The starting design is a 63-residue minibinder modelled against the ribosomal protein S18 acetylase RimI from Pseudomonas.

Target sequence: MINDYAVEHILAGLGHEPPDEHWIEALNNDTHVLIRPLHAQDRQREFTFIQQLGAESFRTRFFGAMGQPQVSLLDQLMEVDHLNRLAYIAMVHENGQLTEVGISRYDATAGNPQCDCTVVVADRWQRQGLGTLLMGHLILAAKRNGFKTMMSVHQINNFGMHRLARSLGFHSRYPATGDDEIIYELDLSPTFG

Starting design: MTDEETAQLLKDMTEDVRAFRRRLKEEFPDLSPKEAERIIHQFRKLYPEEKIGPGSPYKVSDR

In silico complex, binder last:
């Protein structure tokens, strides 16, 4: 039996083009960053970004990799429909070029009112407010797309992520199993006035 | 805009904002950091919305 969510997903995928939205935002050090939806032409940019991440950043952000990117992982990361799988890429000027310095994303199973999110910022660009900007835009996009809850799972000793999640209004809880992980949840339901 | 044009715009905006921030500190040394950031935000609005993008639909006024 085909449900309404399955039909909506199929139709959305058929007519879906990359959004034309973008923002130029200032980091805390006044560096300006372009944030926009991930597009197919960003494949090489994304590959280079992933290769340059430290091993610990890679493992904590790109679950399931054995310390280096795989072509299949890159294919998965580049597969977005801007509805149930959405990503924002952040780029700065470096040496006359646009260089990727961060990315935020959410993923959801079709029909699920909960999405799962991640955010990755290059080590040298951390603590400049980029994570907040990337997550802020992602949260607004998830609200716009009708999700009710945004969730992320992190290692309990990830203090930088804890500060970021709390500043964005996520609530924390511990899973019933897994003694070194913490779950962050954000209520995305509409707020009236 | 091309990637080249966008990179140049990012560079120019960074340089322009830094110069403006220096001028604010010199001419109005008693501004609080929060007041300065509100003024910097208005300065950035001088760039065309077509190039820097629209405001967030869920953003509230300055805090």
């Amino acid at each position: 039996m085909i449900n309404d969510y399955a039909v909506e997903h199929i139709l959305a995928g058929l007519g879906h083009e990359p959004p034309d939205e973008h923002w130029i935002e200032a980091l805390n050090n006044d560096t300006h960053v372009l944030i926009r939806p991930l597009h197919a032409q960003d494949r090489q940019r994304e590959f280079t970004f992933i290769q340059q991440l430290g091993a610990e950043s890679f493992r904590t952000r790109f679950f399931g990799a054995m310390g280096q990117p795989q072509v299949s992982l890159l294919d998965q990361l580049m597969e977005v429909d801007h509805l149930n799988r959405l990503a924002y890429i952040a780029m700065v000027h470096e040496n006359g070029q646009l260089t990727e310095v961060g990315i935020s994303r959410y993923d959801a199973t079709a029909g699920n009112p909960q999405c799962d999110c991640t955010v990755v910022v290059a080590d040298r660009w951390q603590r400049q407010g980029l994570g907040t900007l990337l997550m802020g835009h992602l949260i607004l996009a998830a609200k716009r797309n009708g999700f009710k809850t945004m969730m992320s799972v992190h290692q309990i000793n990830n203090f930088g992520m804890h500060r970021l999640a709390r500043s964005l209004g996520f609530h924390s809880r511990y899973p019933a199993t897994g003694d070194d992980e913490i779950i962050y949840e954000l209520d995305l339901s509409p707020t009236f006035g | 805009m091309t990637d080249e044009e966008t990179a140049q715009l990012l560079k120019d905006m960074t340089e322009d904002v830094r110069a403006f921030r220096r001028r604010l500190k010199e001419e109005f040394p008693d501004l609080s950091p929060k007041e300065a950031e509100r003024i910097i935000h208005q300065f950035r609005k001088l760039y065309p919305e077509e190039k820097i993008g629209p405001g967030s639909p869920y953003k509230v006024s300055d805090r």

The binder lays its first helix across the target's strands, meeting target Ile24, His32, Leu34, Val92 and Leu98, with salt bridges to target Arg45 and Asp30. Its second helix reaches target His22, Ile24, Ala26 and His32, and the following loop touches target Leu140. Every structure and binding effect described here is computed, and none is measured.

## Step 1: L9H, M13G and P54M

Binder Leu9 and Met13 rest on target Ile24, Met13 also meets His32, and binder Pro54 grazes target His22 and Trp23. With these mutations in place, predicted binding is far weaker than for the starting design. No reliable pose emerges. Glycine removes packing and tends to loosen helices, but any of the three changes could be responsible.

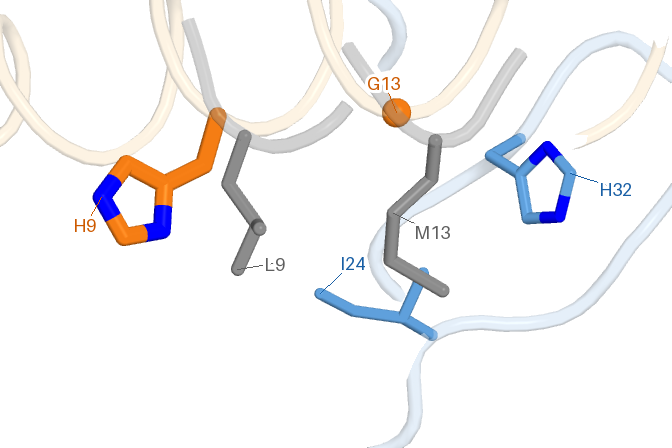
L9H and M13G overlaid on the earlier pose near target Ile24 and His32, with old side chains gray, new ones orange and target residues blue. These views use one predicted model apiece and draw its polar contacts as dashes; the discussion ignores those that don't recur across predictions.

## Step 2: L10R

Binder Leu10 sits among target Ile24, His32, Leu34 and Val92. Applied to this binder, L10R is predicted to be highly detrimental. The variant has no well-defined placement, probably because a long, charged side chain suits this largely hydrophobic patch poorly.

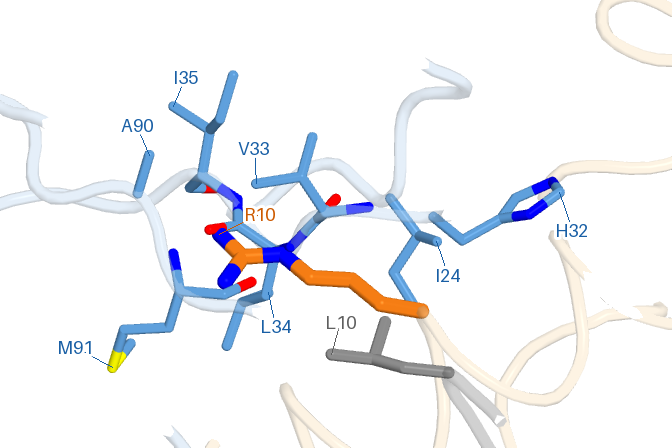
L10R overlaid on the earlier pose near target Ile24, His32 and Leu34.

## Step 3: L10E

The same leucine, seated on target Ile24 and its neighbors, becomes glutamate. Carrying L10E, the binder is expected to attach much less firmly. Its position is again uncertain. Since both charges fare badly, the likely cost is trading nonpolar packing for a group that prefers water.

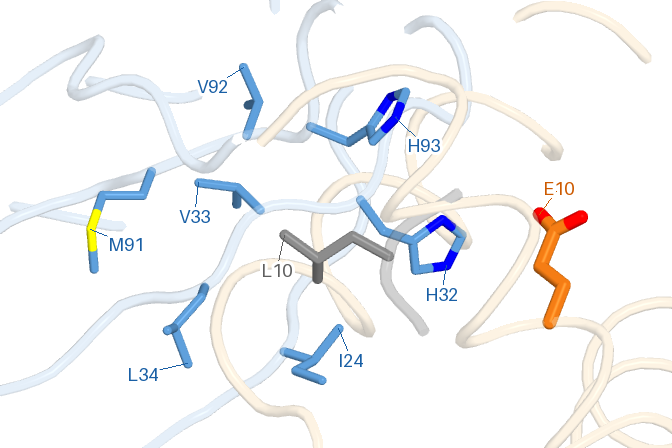
L10E overlaid on the earlier pose near target Ile24, Leu34 and Val92.

## Step 4: K11S

Binder Lys11, in the first helix, lies against target His93. The K11S variant's predicted binding falls far below the working design's, and no dependable pose is found. Serine may be too short to replace lysine's hydrocarbon stem against the ring, and it favors helices less.

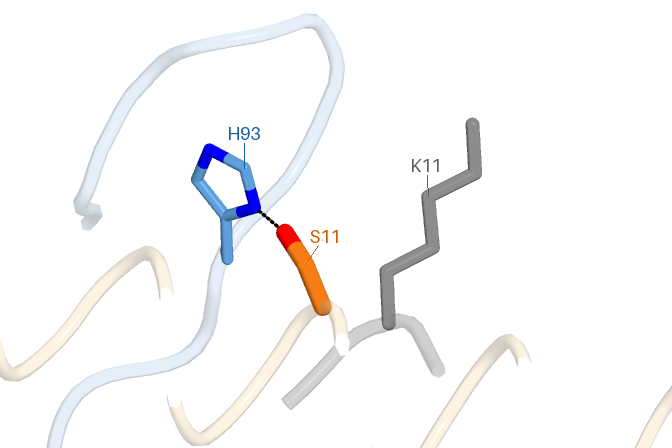
K11S beside target His93.

## Step 5: R18N

Binder Arg18 leans on target Asp30 and hydrogen-bonds to Thr31 and the backbone of Asn29. For binding to the target, R18N is computed to be very harmful. The model cannot place the variant with confidence. Asparagine can form hydrogen bonds, but probably lacks the reach to span these residues.

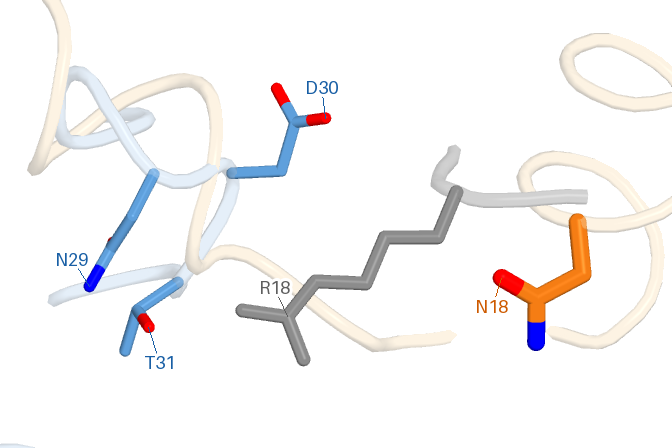
R18N overlaid on the earlier pose near target Asn29, Asp30 and Thr31.

## Step 6: L10K, M13Y and I52S

Binder Leu10, Met13 and Ile52 all touch target Ile24, with Ile52 also making a backbone hydrogen bond to it. With these mutations in place, modelled binding is far weaker than for the working design. No convincing complex forms. A charge at position 10 fits the earlier losses, though its share cannot be separated out.

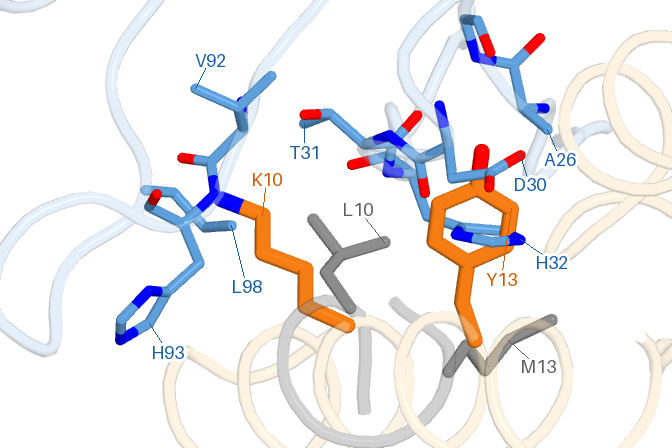
L10K and M13Y overlaid on the earlier pose near target His32, Val92 and Leu98.

## Step 7: L10Y, T14H and I52V

Besides the contacts of binder Leu10 and Ile52 with target Ile24, this step involves binder Thr14, which touches target Thr31 and hydrogen-bonds to His32 and its backbone. Applied together, the mutations are predicted to be severely detrimental. The pose is unresolved. The larger rings may crowd the helix against the strands, but no single mutation can be blamed.

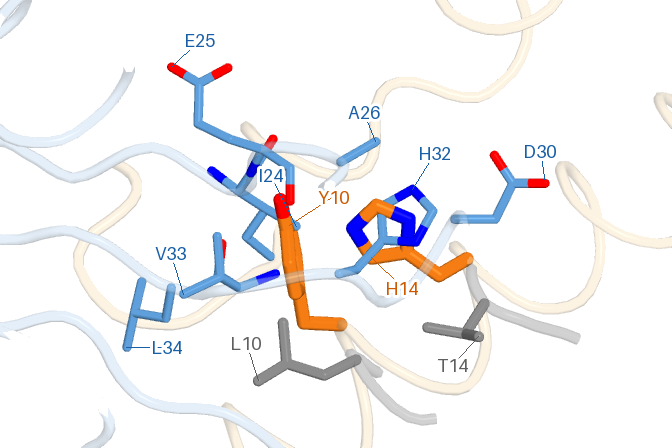
L10Y and T14H overlaid on the earlier pose near target Ile24, His32 and Leu34.

## Step 8: Y58F

Tyr58, in the binder's loop, contacts target Leu140. Carrying Y58F, the binder is expected to attach more firmly, and this becomes the working design. Phe58 now lies against target Leu133, Gly136, His137 and Leu140. Losing the hydroxyl plausibly lets the ring settle on a mostly nonpolar surface.

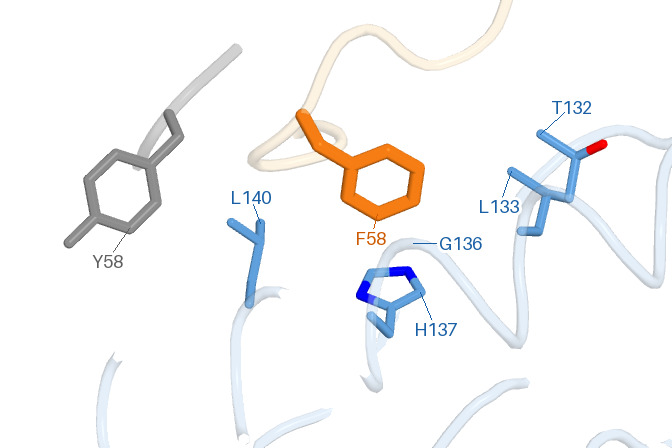
Y58F near target Leu133, Gly136, His137 and Leu140, with the old binder overlaid on the new pose.

## Step 9: P57K

The neighboring binder residue, Pro57, also touches target Leu140. The P57K variant outperforms the working design in predicted binding and is carried forward. The pose shifts: Lys57 meets target His22, and binder Ala7 gains contact with target His93. Binder Lys51 and Ile52 lose their backbone hydrogen bonds to target His22 and Ile24, and Ile52 no longer rests on Ile24. Removing proline's constraint may free the loop to find a better arrangement.

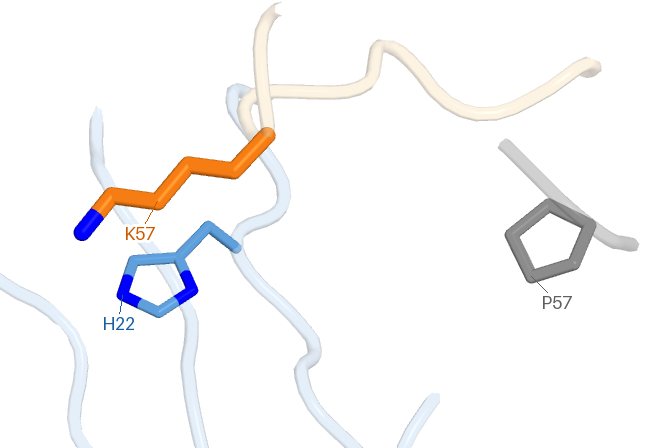
P57K beside target His22, with the old binder overlaid on the new pose.

## Step 10: S56T

Ser56, in the binder's loop, has no lasting contact with the target. For binding, S56T is computed to be very harmful. Thr56 only brushes target Leu133, and the contacts do not explain so large a loss.

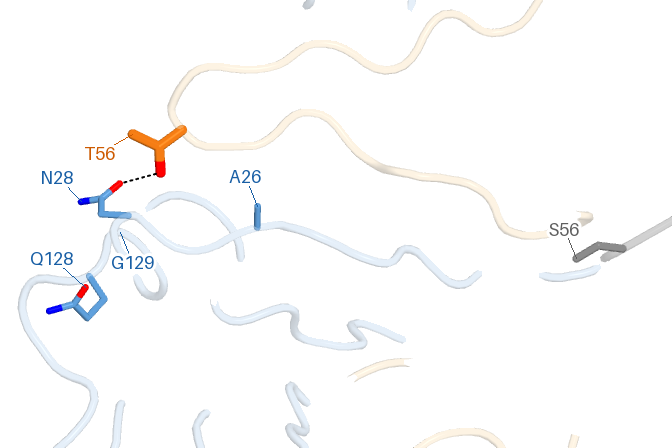
S56T with target Ala26, Asn28, Gln128 and Gly129, the old binder overlaid on the new pose.

## Step 11: T14D

Binder Thr14 touches target Thr31 and hydrogen-bonds to His32. With T14D in place, predicted binding is far weaker than for the working design. Asp14 keeps these contacts, but the pose shifts. Binder Ala7 leaves target His93, binder Leu10 loses a contact with target Val33, and binder Arg18 loses its bond to target Asn29. A carboxylate near target Asp30 may be unfavorable enough to displace the helix.

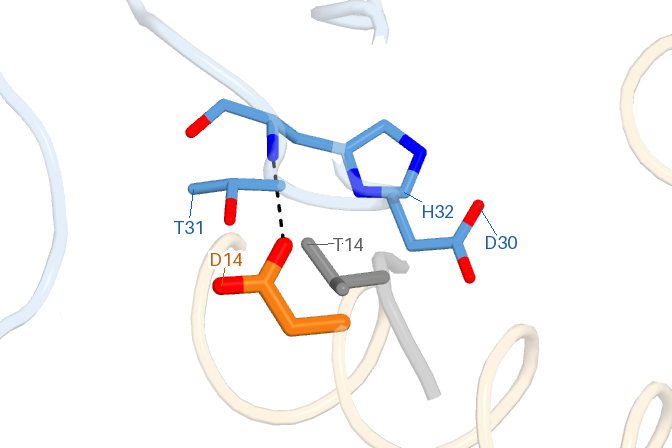
T14D beside target Asp30, Thr31 and His32.

## Step 12: T6I, T14S and S56T

Binder Thr6 rests on target Leu98, binder Thr14 engages target Thr31 and His32, and binder Ser56 has no steady partner. Applied together, these mutations are predicted to be beneficial, and all three enter the working design.

Ile6 keeps the Leu98 contact with a more hydrophobic side chain. Ser14 retains the His32 hydrogen bonds but gives up Thr31, Thr56 finds no steady partner, and binder Leu9 loses its packing on target Ile24. Better nonpolar pairing at position 6 is plausible, but no mutation can be credited individually. S56T fared badly alone, so its effect may depend on context.

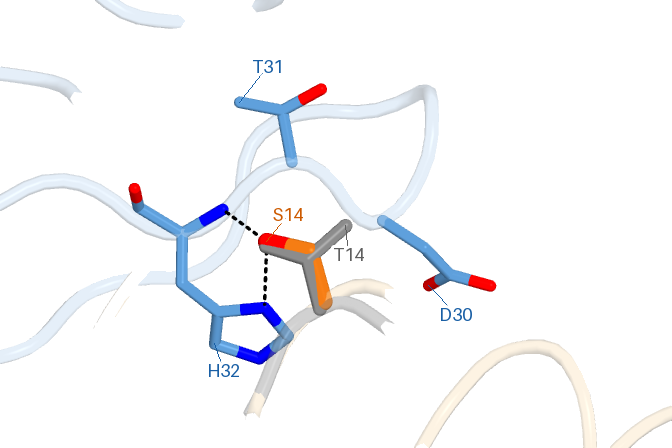
T14S beside target Asp30, Thr31 and His32.

## Step 13: D3T

Binder Asp3 forms a salt bridge with target Arg45 and touches Leu98. Carrying D3T, the binder is expected to attach far less firmly. No trustworthy pose remains. Neutral threonine cannot supply the charge pair that probably anchors this end of the helix.

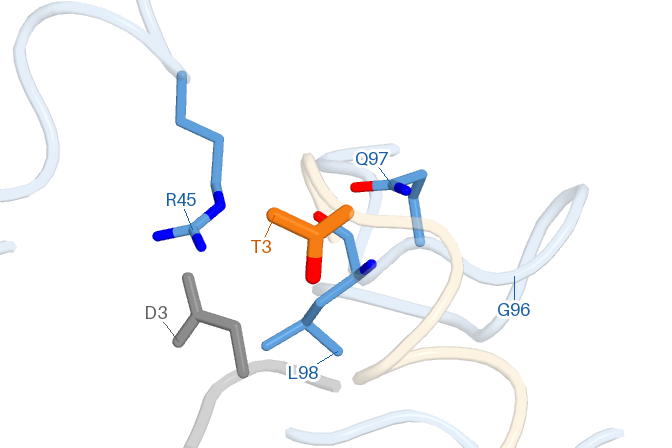
D3T overlaid on the earlier pose near target Arg45 and Leu98.

## Step 14: E4K, L9I and L10E

Binder Glu4 and Leu9 only skim target Gly96 and Ile24, respectively, while binder Leu10 fills the patch around target Leu34 and Val92. This variant's predicted binding greatly underperforms the working design's, and its placement is uncertain. L10E alone gave a similar result earlier, making it the likeliest cause.

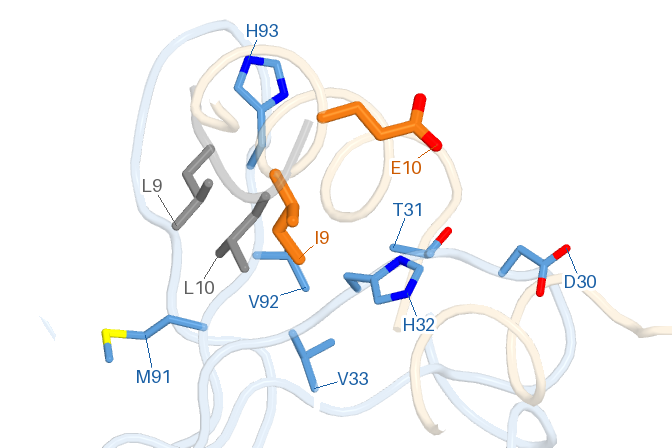
L10E and L9I overlaid on the earlier pose near target His32, Val33 and Val92.

## Step 15: L10W, R18L and K57S

Binder Leu10 occupies the hydrophobic patch, Arg18 holds target Asn29, Asp30 and Thr31, and Lys57 touches target His22. For binding to the target, this combination is computed to be very harmful. No credible pose results. Tryptophan may be too bulky, and leucine cannot make arginine's hydrogen bonds, but the effects are not separable.

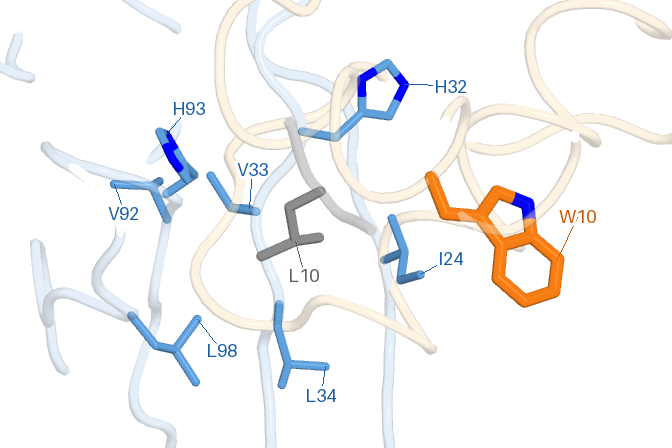
L10W overlaid on the earlier pose near target Ile24, His32, Leu34 and Val92.

## The final design

The best design comes from step 12 and carries T6I, T14S, S56T, P57K and Y58F.

Final sequence: MTDEEIAQLLKDMSEDVRAFRRRLKEEFPDLSPKEAERIIHQFRKLYPEEKIGPGTKFKVSDR

Its predicted binding is far better than the starting design's, and its interface is modelled with confidence. Binder Phe58 now lies on target His22, Ile24 and Leu34, away from its position in step 8. Binder Lys59 makes backbone hydrogen bonds to target His22 and Ile24, while binder Ser61 rests on target Trp23 and hydrogen-bonds to Glu25.

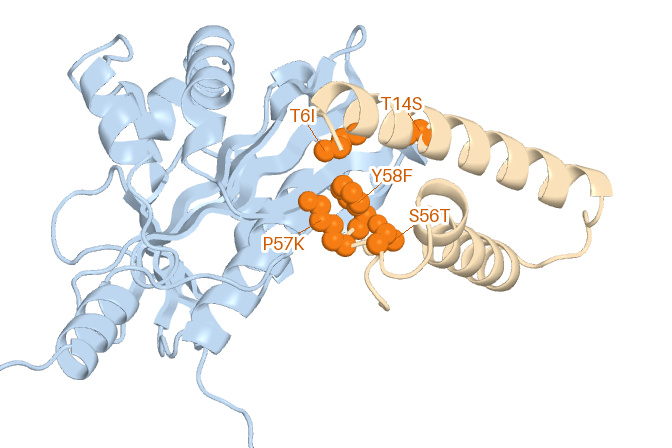
The final complex, with the target pale blue, the binder pale orange and side chains that differ from the start as orange spheres.

## What the target wants

The predictions favor a helix with leucine at binder position 10, on the hydrophobic patch around target Ile24, Leu34 and Val92. They favor an acid at position 3 for target Arg45, lysine's long chain at 11 for His93, a small neutral hydroxyl at 14 for His32, and arginine at 18 for Asn29, Asp30 and Thr31. In the binder's loop, lysine at 57 and phenylalanine at 58 are preferred.

Binder Ile6, Met13, Arg21 and Arg44 add nonpolar packing, a salt bridge and a hydrogen bond, though none is tested alone. The predictions argue against charge at position 10, aspartate at 14, a neutral threonine at 3 and short side chains at 11 or 18. Large rings at 10 also look unpromising, although they appear only alongside other mutations.